Nanobody variants against a response regulator transcription factor

A tyrosine on one strand of the target offers the starting nanobody both a backbone hydrogen bond and a surface to pack against. The target is a response regulator transcription factor from the Terrabacteria group, possibly a single domain of it.

Target sequence: MKSADRIRVLIADDHELTRLGLQALIAGWSRFEVVGVAVNGKQAIELVRQLQPDVIVLDLQMPALDGLSAATPIKQFAPATRIIAYTSVADPQIEVMTQTAPIDLYCPKDISSQELIEAIETLGSLARSGQTQLIG

Starting nanobody (VHH, 117 residues): QLQLVESGGGLVQAGGSMRLSCAASGFISNFLMGWHRQAPGKQRELVAKILGRAFYYDDSVKGRFTISRDNTKNTVYLQMNSLKVEDTAVYYCAAFRARYDEVSEYWGQGTQVTVSS

Co-folded model of the target and the binder:
Amino acid sequence: MKSADRIRVLIADDHELTRLGLQALIAGWSRFEVVGVAVNGKQAIELVRQLQPDVIVLDLQMPALDGLSAATPIKQFAPATRIIAYTSVADPQIEVMTQTAPIDLYCPKDISSQELIEAIETLGSLARSGQTQLIG
Amino acid sequence: QLQLVESGGGLVQAGGSMRLSCAASGFISNFLMGWHRQAPGKQRELVAKILGRAFYYDDSVKGRFTISRDNTKNTVYLQMNSLKVEDTAVYYCAAFRARYDEVSEYWGQGTQVTVSS
Repeated sequence: MKSADRIRVLIADDHELTRLGLQALIAGWSRFEVVGVAVNGKQAIELVRQLQPDVIVLDLQMPALDGLSAATPIKQFAPATRIIAYTSVADPQIEVMTQTAPIDLYCPKDISSQELIEAIETLGSLARSGQTQLIG
Repeated sequence: QLQLVESGGGLVQAGGSMRLSCAASGFISNFLMGWHRQAPGKQRELVAKILGRAFYYDDSVKGRFTISRDNTKNTVYLQMNSLKVEDTAVYYCAAFRARYDEVSEYWGQGTQVTVSS
């Protein structure tokens, strides 16, 4: 493991406690770096454009421009960035059934910390390696 | 080396249901597990994937297919409902894990699903 090759993570969520919790969780791993924090979809798009993160943890229910609407421009400006949709809806599978967007994984917000870290590690490593076979 | 064996394929009428299984030779809890399919003359495409409680479905199968896992049996499932002729393909189970600079990728031999009109 090269300490200089950290997985670069952007957090986009309009809830302060969620953003602080994700920052604390992700910063606890030397393998990761939180490179930015966005509070709405428009800011998320701009920060992805500027920072080109490996992974964005993207809240689907943000004001101004919702997270799903942000996903297409994000992939356009940063094709290698992997998008984790981080959602609090009661049944994320029902939400997925009604929408189309270039999301790499849908993660319920009640997912365990270990599972979220695993998702970030896996997708971030894919972004850095150029492997796309399991993503489609 | 992780071995993956698909089962449950066969012939089914349009509108029917089928459940595919993928038995793994080892623990799958840290793998991104997925189902892919390849129709005749087409490229292999991702259908669904699962990592813990995180998931993904291709738009063509949303609302009809459900991916699930049983870690105690090291098995991943694909429940396919409301099947269409265009779902006809060889379905492959895949396991992916990337850590640091290491990438592990394993594929099953595939199982044929044929949907008749």

All structures and outcomes here come from computation, not from experiment. Numbering is sequential along each chain, which makes that target tyrosine Tyr106. Swapped residues always belong to the binder.

1. The first candidate has tyrosine in place of Arg53, methionine in place of Phe55 and phenylalanine in place of Tyr100. In CDR2, Arg53 forms a salt bridge with target Asp110 and Phe55 pairs backbones with target Tyr106; in CDR3, Tyr100 touches target Met1 and Arg31. The set is predicted to weaken binding greatly, so the start remains the current lead. No reliable pose emerges, and losing the salt bridge is only one possible cause.

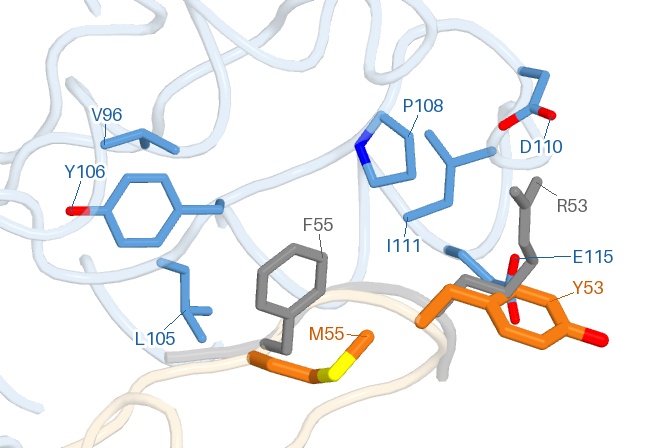
Tyrosine in place of Arg53 and methionine in place of Phe55 near target Tyr106 and Asp110, with old side chains gray, new ones orange and target residues blue. The close-ups each come from a single predicted structure, whose polar contacts are dashed; some don't hold up in repeat predictions, and the text doesn't count them.

2. Leucine goes in place of Phe55, histidine in place of Ala98 and valine in place of Glu105. Phe55 lies against target Pro92, Gln93, Val96 and Tyr106, while the two CDR3 residues only graze the target. The candidate is inferior by the score. Leu55 keeps the backbone pairing but packs less widely, and binder Lys49 and Arg53 lose hydrogen bonds to the target backbone, which may contribute.

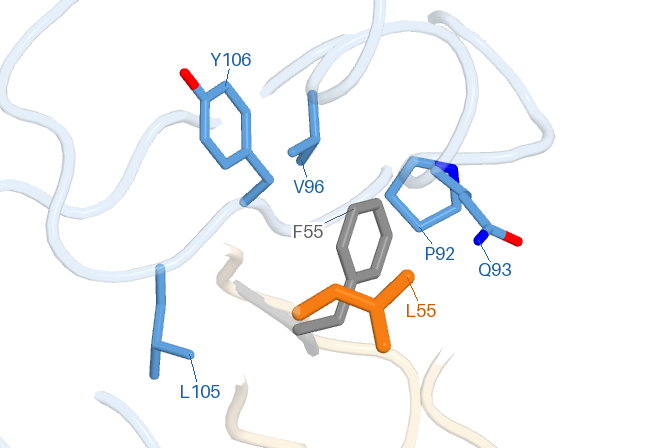
Leucine in place of Phe55, with target Pro92, Gln93, Val96 and Tyr106.

3. This candidate has tyrosine in place of Phe31, isoleucine in place of Leu51 and tyrosine in place of Arg97. Only Leu51, in CDR2, has steady contacts, with Glu118 and Ala119 on a target helix. The swaps are predicted to improve binding, and this becomes the current lead. Ile51 also reaches target Thr122, while neither tyrosine engages the target. A better fit to the helix is plausible, but no single swap can take the credit.

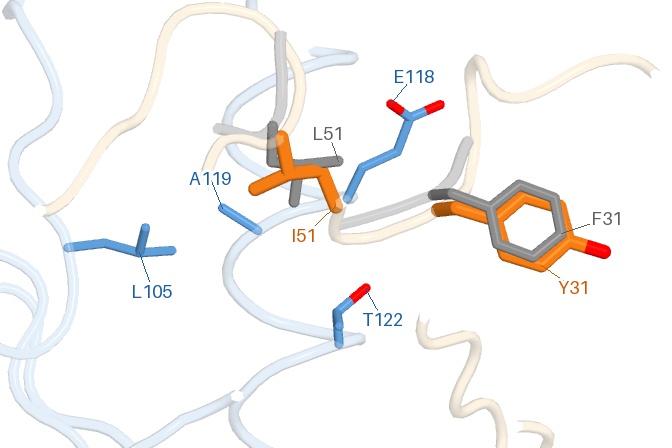
Isoleucine in place of Leu51 and tyrosine in place of Phe31, with target Glu118, Ala119 and Thr122.

4. Asparagine is tried in place of Gly52, a CDR2 residue that skims target Glu115. Predicted binding is about the same, and the current lead stays. Asn52 rests against Glu115 and hydrogen-bonds to target Glu118, but binder Phe55 lets go of target Pro92, Gln93 and Val96. The gains and losses may cancel.

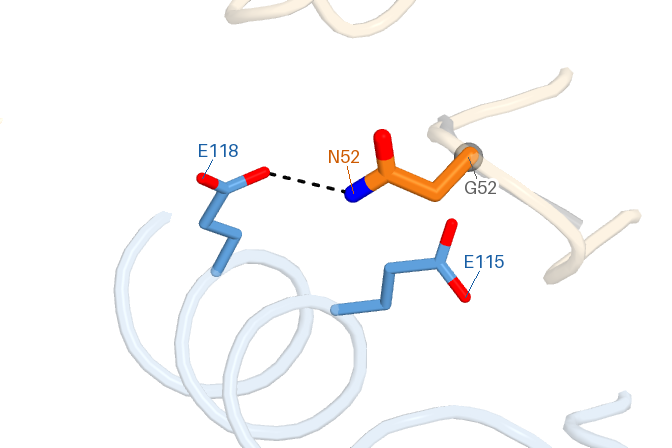
Asparagine in place of Gly52, beside target Glu115 and Glu118.

5. Next come isoleucine in place of Leu32, lysine in place of Arg53 and valine in place of Phe55. Leu32, in CDR1, touches target Thr122, and the other two hold target Asp110 and Tyr106. The result is expected to be a far weaker binder, and it cannot be placed with confidence. Lysine keeps the charge but may not reproduce arginine's hydrogen bonding, though the other swaps could equally be responsible.

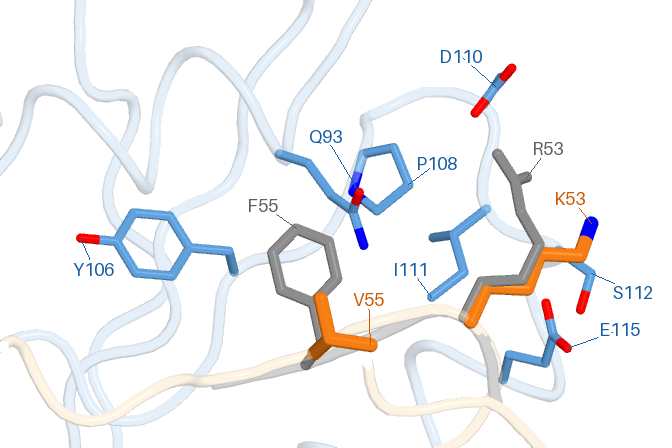
Lysine in place of Arg53 and valine in place of Phe55, laid onto the earlier pose near target Tyr106 and Asp110.

6. The swaps are methionine in place of Leu32, glutamine in place of Ala98 and lysine in place of Arg99. All three old residues meet the target helix: Leu32 at Thr122, Ala98 at Ser125 and Leu126, and Arg99 through a salt bridge to Glu121. Together the swaps are expected to hurt badly. Met32 now meets target Glu118, Gln98 makes a backbone hydrogen bond with target Gln114, and Lys99 has no steady partner, suggesting that the binder has shifted.

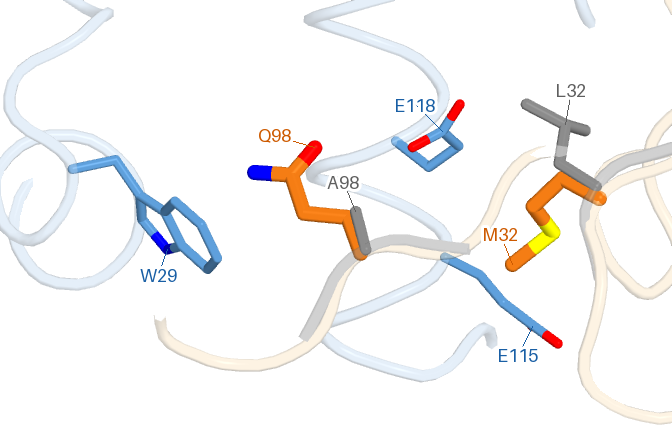
Glutamine in place of Ala98 and methionine in place of Leu32, with the old binder laid onto the new pose near target Trp29, Glu115 and Glu118.

7. Lysine in place of Gly52 revisits the position that brushes target Glu115. It is predicted to impair binding. Lys52 lies against target Glu115 and Glu118 without forming a salt bridge, so confining a long, charged side chain may cost more than it returns.

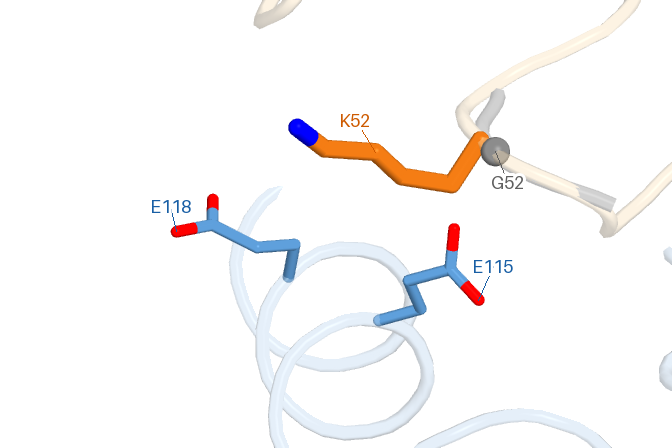
Lysine in place of Gly52, beside target Glu115 and Glu118.

8. Threonine stands in place of Tyr57, a CDR2 residue that hydrogen-bonds to target Gln93. The candidate is level by the score and is not kept. Thr57 has no steady contact and binder Phe55 loses some packing, while binder Arg99 gains a salt bridge to target Glu118. The bond to Gln93 appears dispensable.

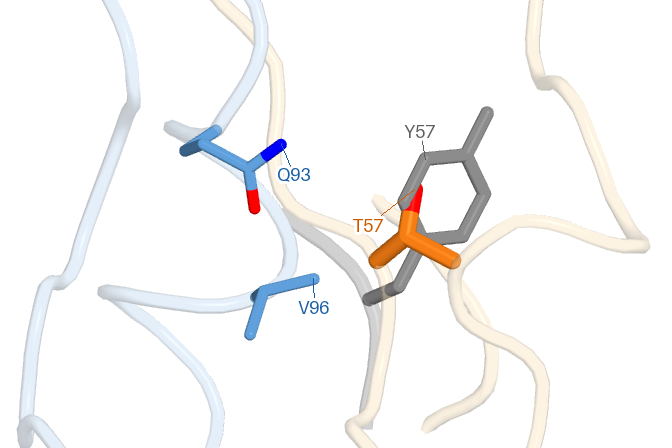
Threonine in place of Tyr57, with target Gln93 and Val96.

9. This candidate carries isoleucine in place of Lys49, glycine in place of Ala54 and isoleucine in place of Ala98. In CDR2, Lys49 hydrogen-bonds to the backbone of target Asp104 and Ile135, and Ala54 sits on target Leu105 and Cys107; Ala98 meets the target helix. The combination is predicted to weaken binding sharply. There is no dependable pose to explain why, although isoleucine cannot supply lysine's side-chain hydrogen bonds.

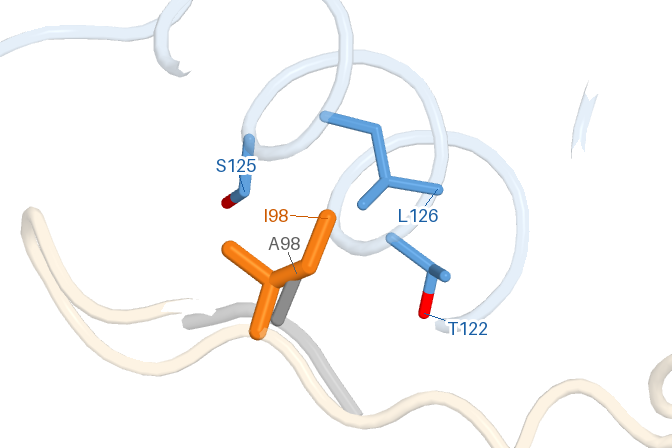
Isoleucine in place of Ala98, laid onto the earlier pose near target Thr122, Ser125 and Leu126.

10. Phenylalanine in place of Ala98 alters a residue that touches target Ser125 and Leu126, with a backbone hydrogen bond to the serine. The swap is expected to hurt. Phe98 retains only the Leu126 contact, probably because the ring is too bulky to let CDR3 lie close to the helix.

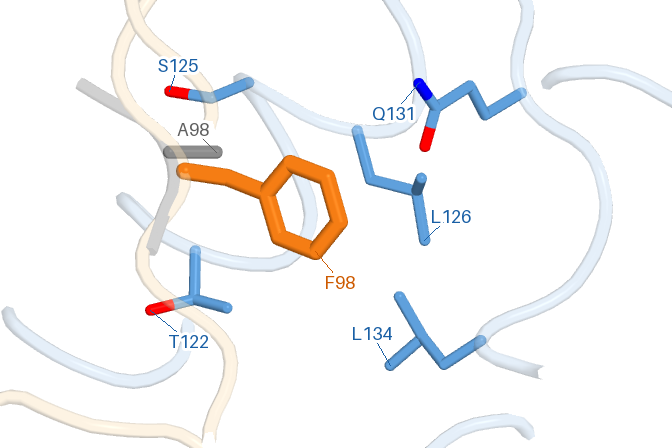
Phenylalanine in place of Ala98, with target Ser125, Leu126 and Leu134.

11. Valine goes in place of Leu32, which leans on target Thr122. The candidate is far inferior by the score. Val32 touches target Thr122 and Ile135, but binder Ile51 loses Thr122 and binder Phe55 loses target Gln93 and Val96. The shorter, beta-branched side chain may change how the whole binder seats.

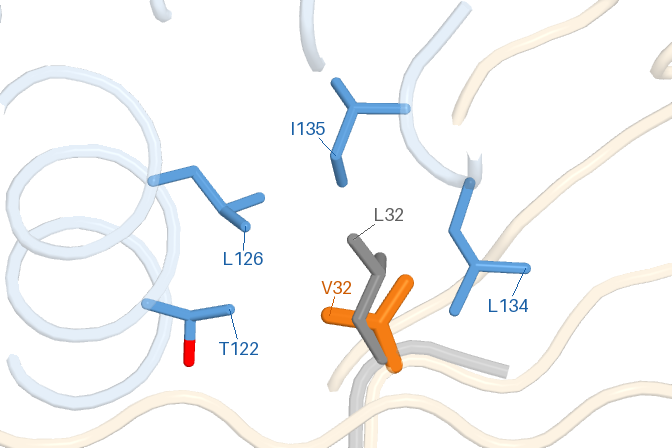
Valine in place of Leu32, with target Thr122 and Ile135.

12. Valine in place of Phe55 is now tried alone, at the position that pairs with target Tyr106 and packs against it. It is predicted to impair binding severely. The backbone hydrogen bond survives, but packing against target Tyr106 and Val96 is lost, as with leucine in candidate 2. Backbone pairing seems insufficient without the ring.

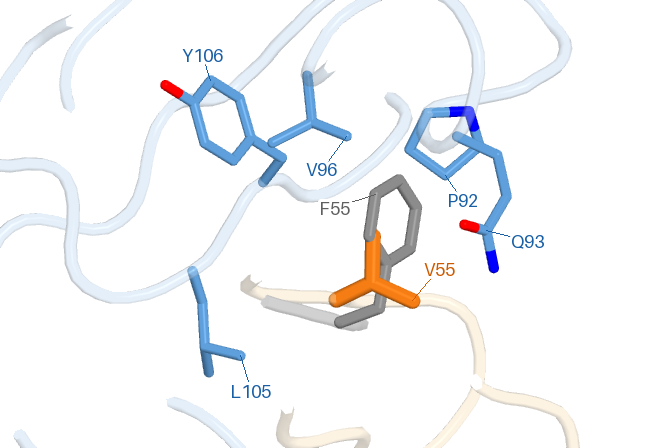
Valine in place of Phe55, with target Pro92, Gln93, Val96 and Tyr106.

13. Asparagine is put in place of Tyr56, a CDR2 residue resting on target Asp104. The swap is predicted to strengthen binding and joins the current lead. Asn56 hydrogen-bonds to the backbone of target Ile103 and touches target Tyr106. The small amide probably reinforces the neighboring strand pairing.

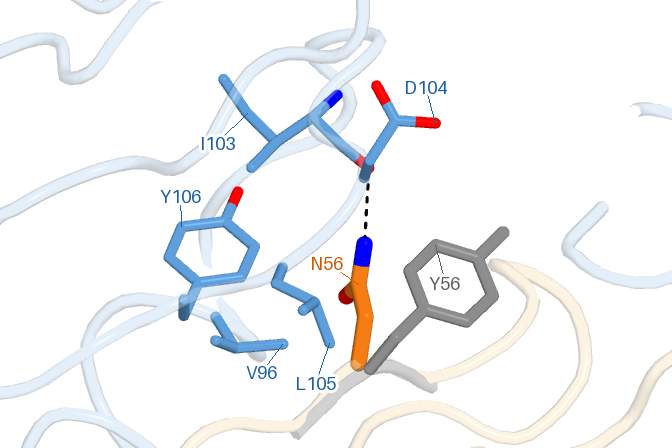
Asparagine in place of Tyr56, with target Ile103, Asp104 and Tyr106.

14. Here the swaps are methionine in place of Asn30, proline in place of Gly52 and valine in place of Tyr100. Asn30 and Gly52 hardly reach the target, whereas Tyr100 touches target Met1 and Arg31 and makes a backbone hydrogen bond with target Glu121. A much weaker binder is expected. No trustworthy pose results, so a proline-distorted CDR2 and lost aromatic packing remain guesses at the cause.

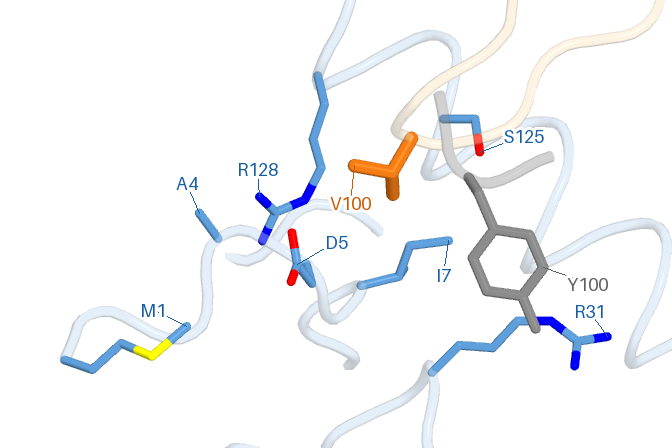
Valine in place of Tyr100, with target Met1, Arg31 and Ser125.

15. Valine in place of Ala54 enlarges the side chain facing target Leu105 and Cys107. This is predicted to weaken binding greatly. Val54 keeps both contacts and adds target Ala119, yet binder Arg53 comes off target Pro108 and binder Leu32 off target Thr122. The extra bulk probably props apart a close fit.

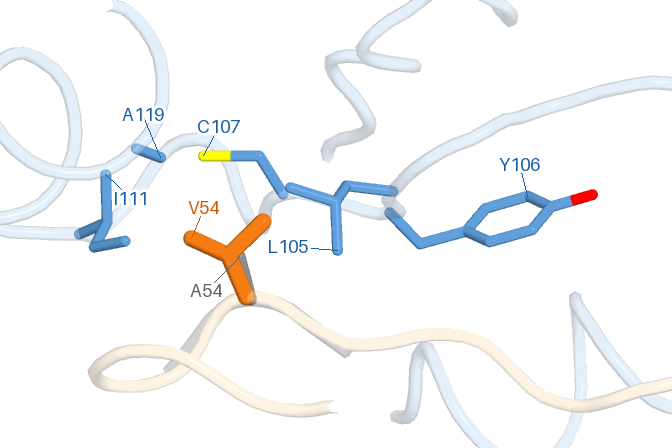
Valine in place of Ala54, with target Leu105, Cys107 and Ala119.

16. Threonine is tried in place of Phe96, a CDR3 residue touching target Leu134. The swap is expected to help and is kept. Thr96 contacts target Leu126, Leu134 and Ile135, and binder Tyr100 gains a backbone hydrogen bond with target Ser125, although binder Leu32 and Ala98 lose some helix contact. The smaller side chain may leave room for the target's C-terminal tail to settle.

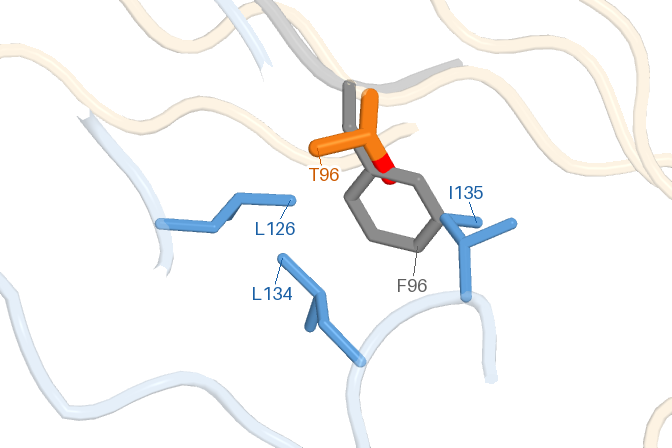
Threonine in place of Phe96, with target Leu126, Leu134 and Ile135.

Candidate 16 is the best overall and is predicted to be a far stronger binder than the start, with a confidently modelled interface. It carries Tyr31, Ile51 and Tyr97 from candidate 3, Asn56 from candidate 13, and Thr96.

Final sequence: QLQLVESGGGLVQAGGSMRLSCAASGFISNYLMGWHRQAPGKQRELVAKIIGRAFNYDDSVKGRFTISRDNTKNTVYLQMNSLKVEDTAVYYCAATYARYDEVSEYWGQGTQVTVSS

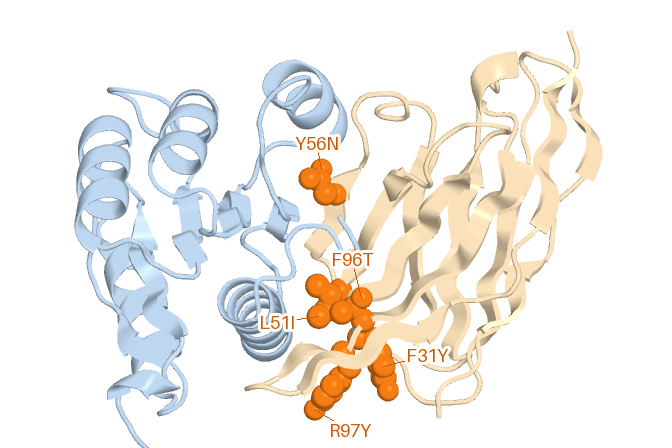
The final complex, with the target pale blue, the binder pale orange and the side chains that differ from the start as orange spheres.

The predictions favor a CDR2 that lies closely along the target strand. That means an aromatic Phe55 against target Tyr106, a small Ala54 over target Leu105 and Cys107, and Lys49 and Asn56 bonding to the target backbone. Binder Arg53 pairs with target Asp110 and Ile51 covers the helix, though neither these nor Lys49 is tested alone.

Toward the target's helix and tail, the predictions favor leucine at binder position 32 and compact residues at 96 and 98. They disfavor valine at 32, 54 or 55, lysine at 52 and a large ring at 98, even where the new side chain picks up contacts of its own.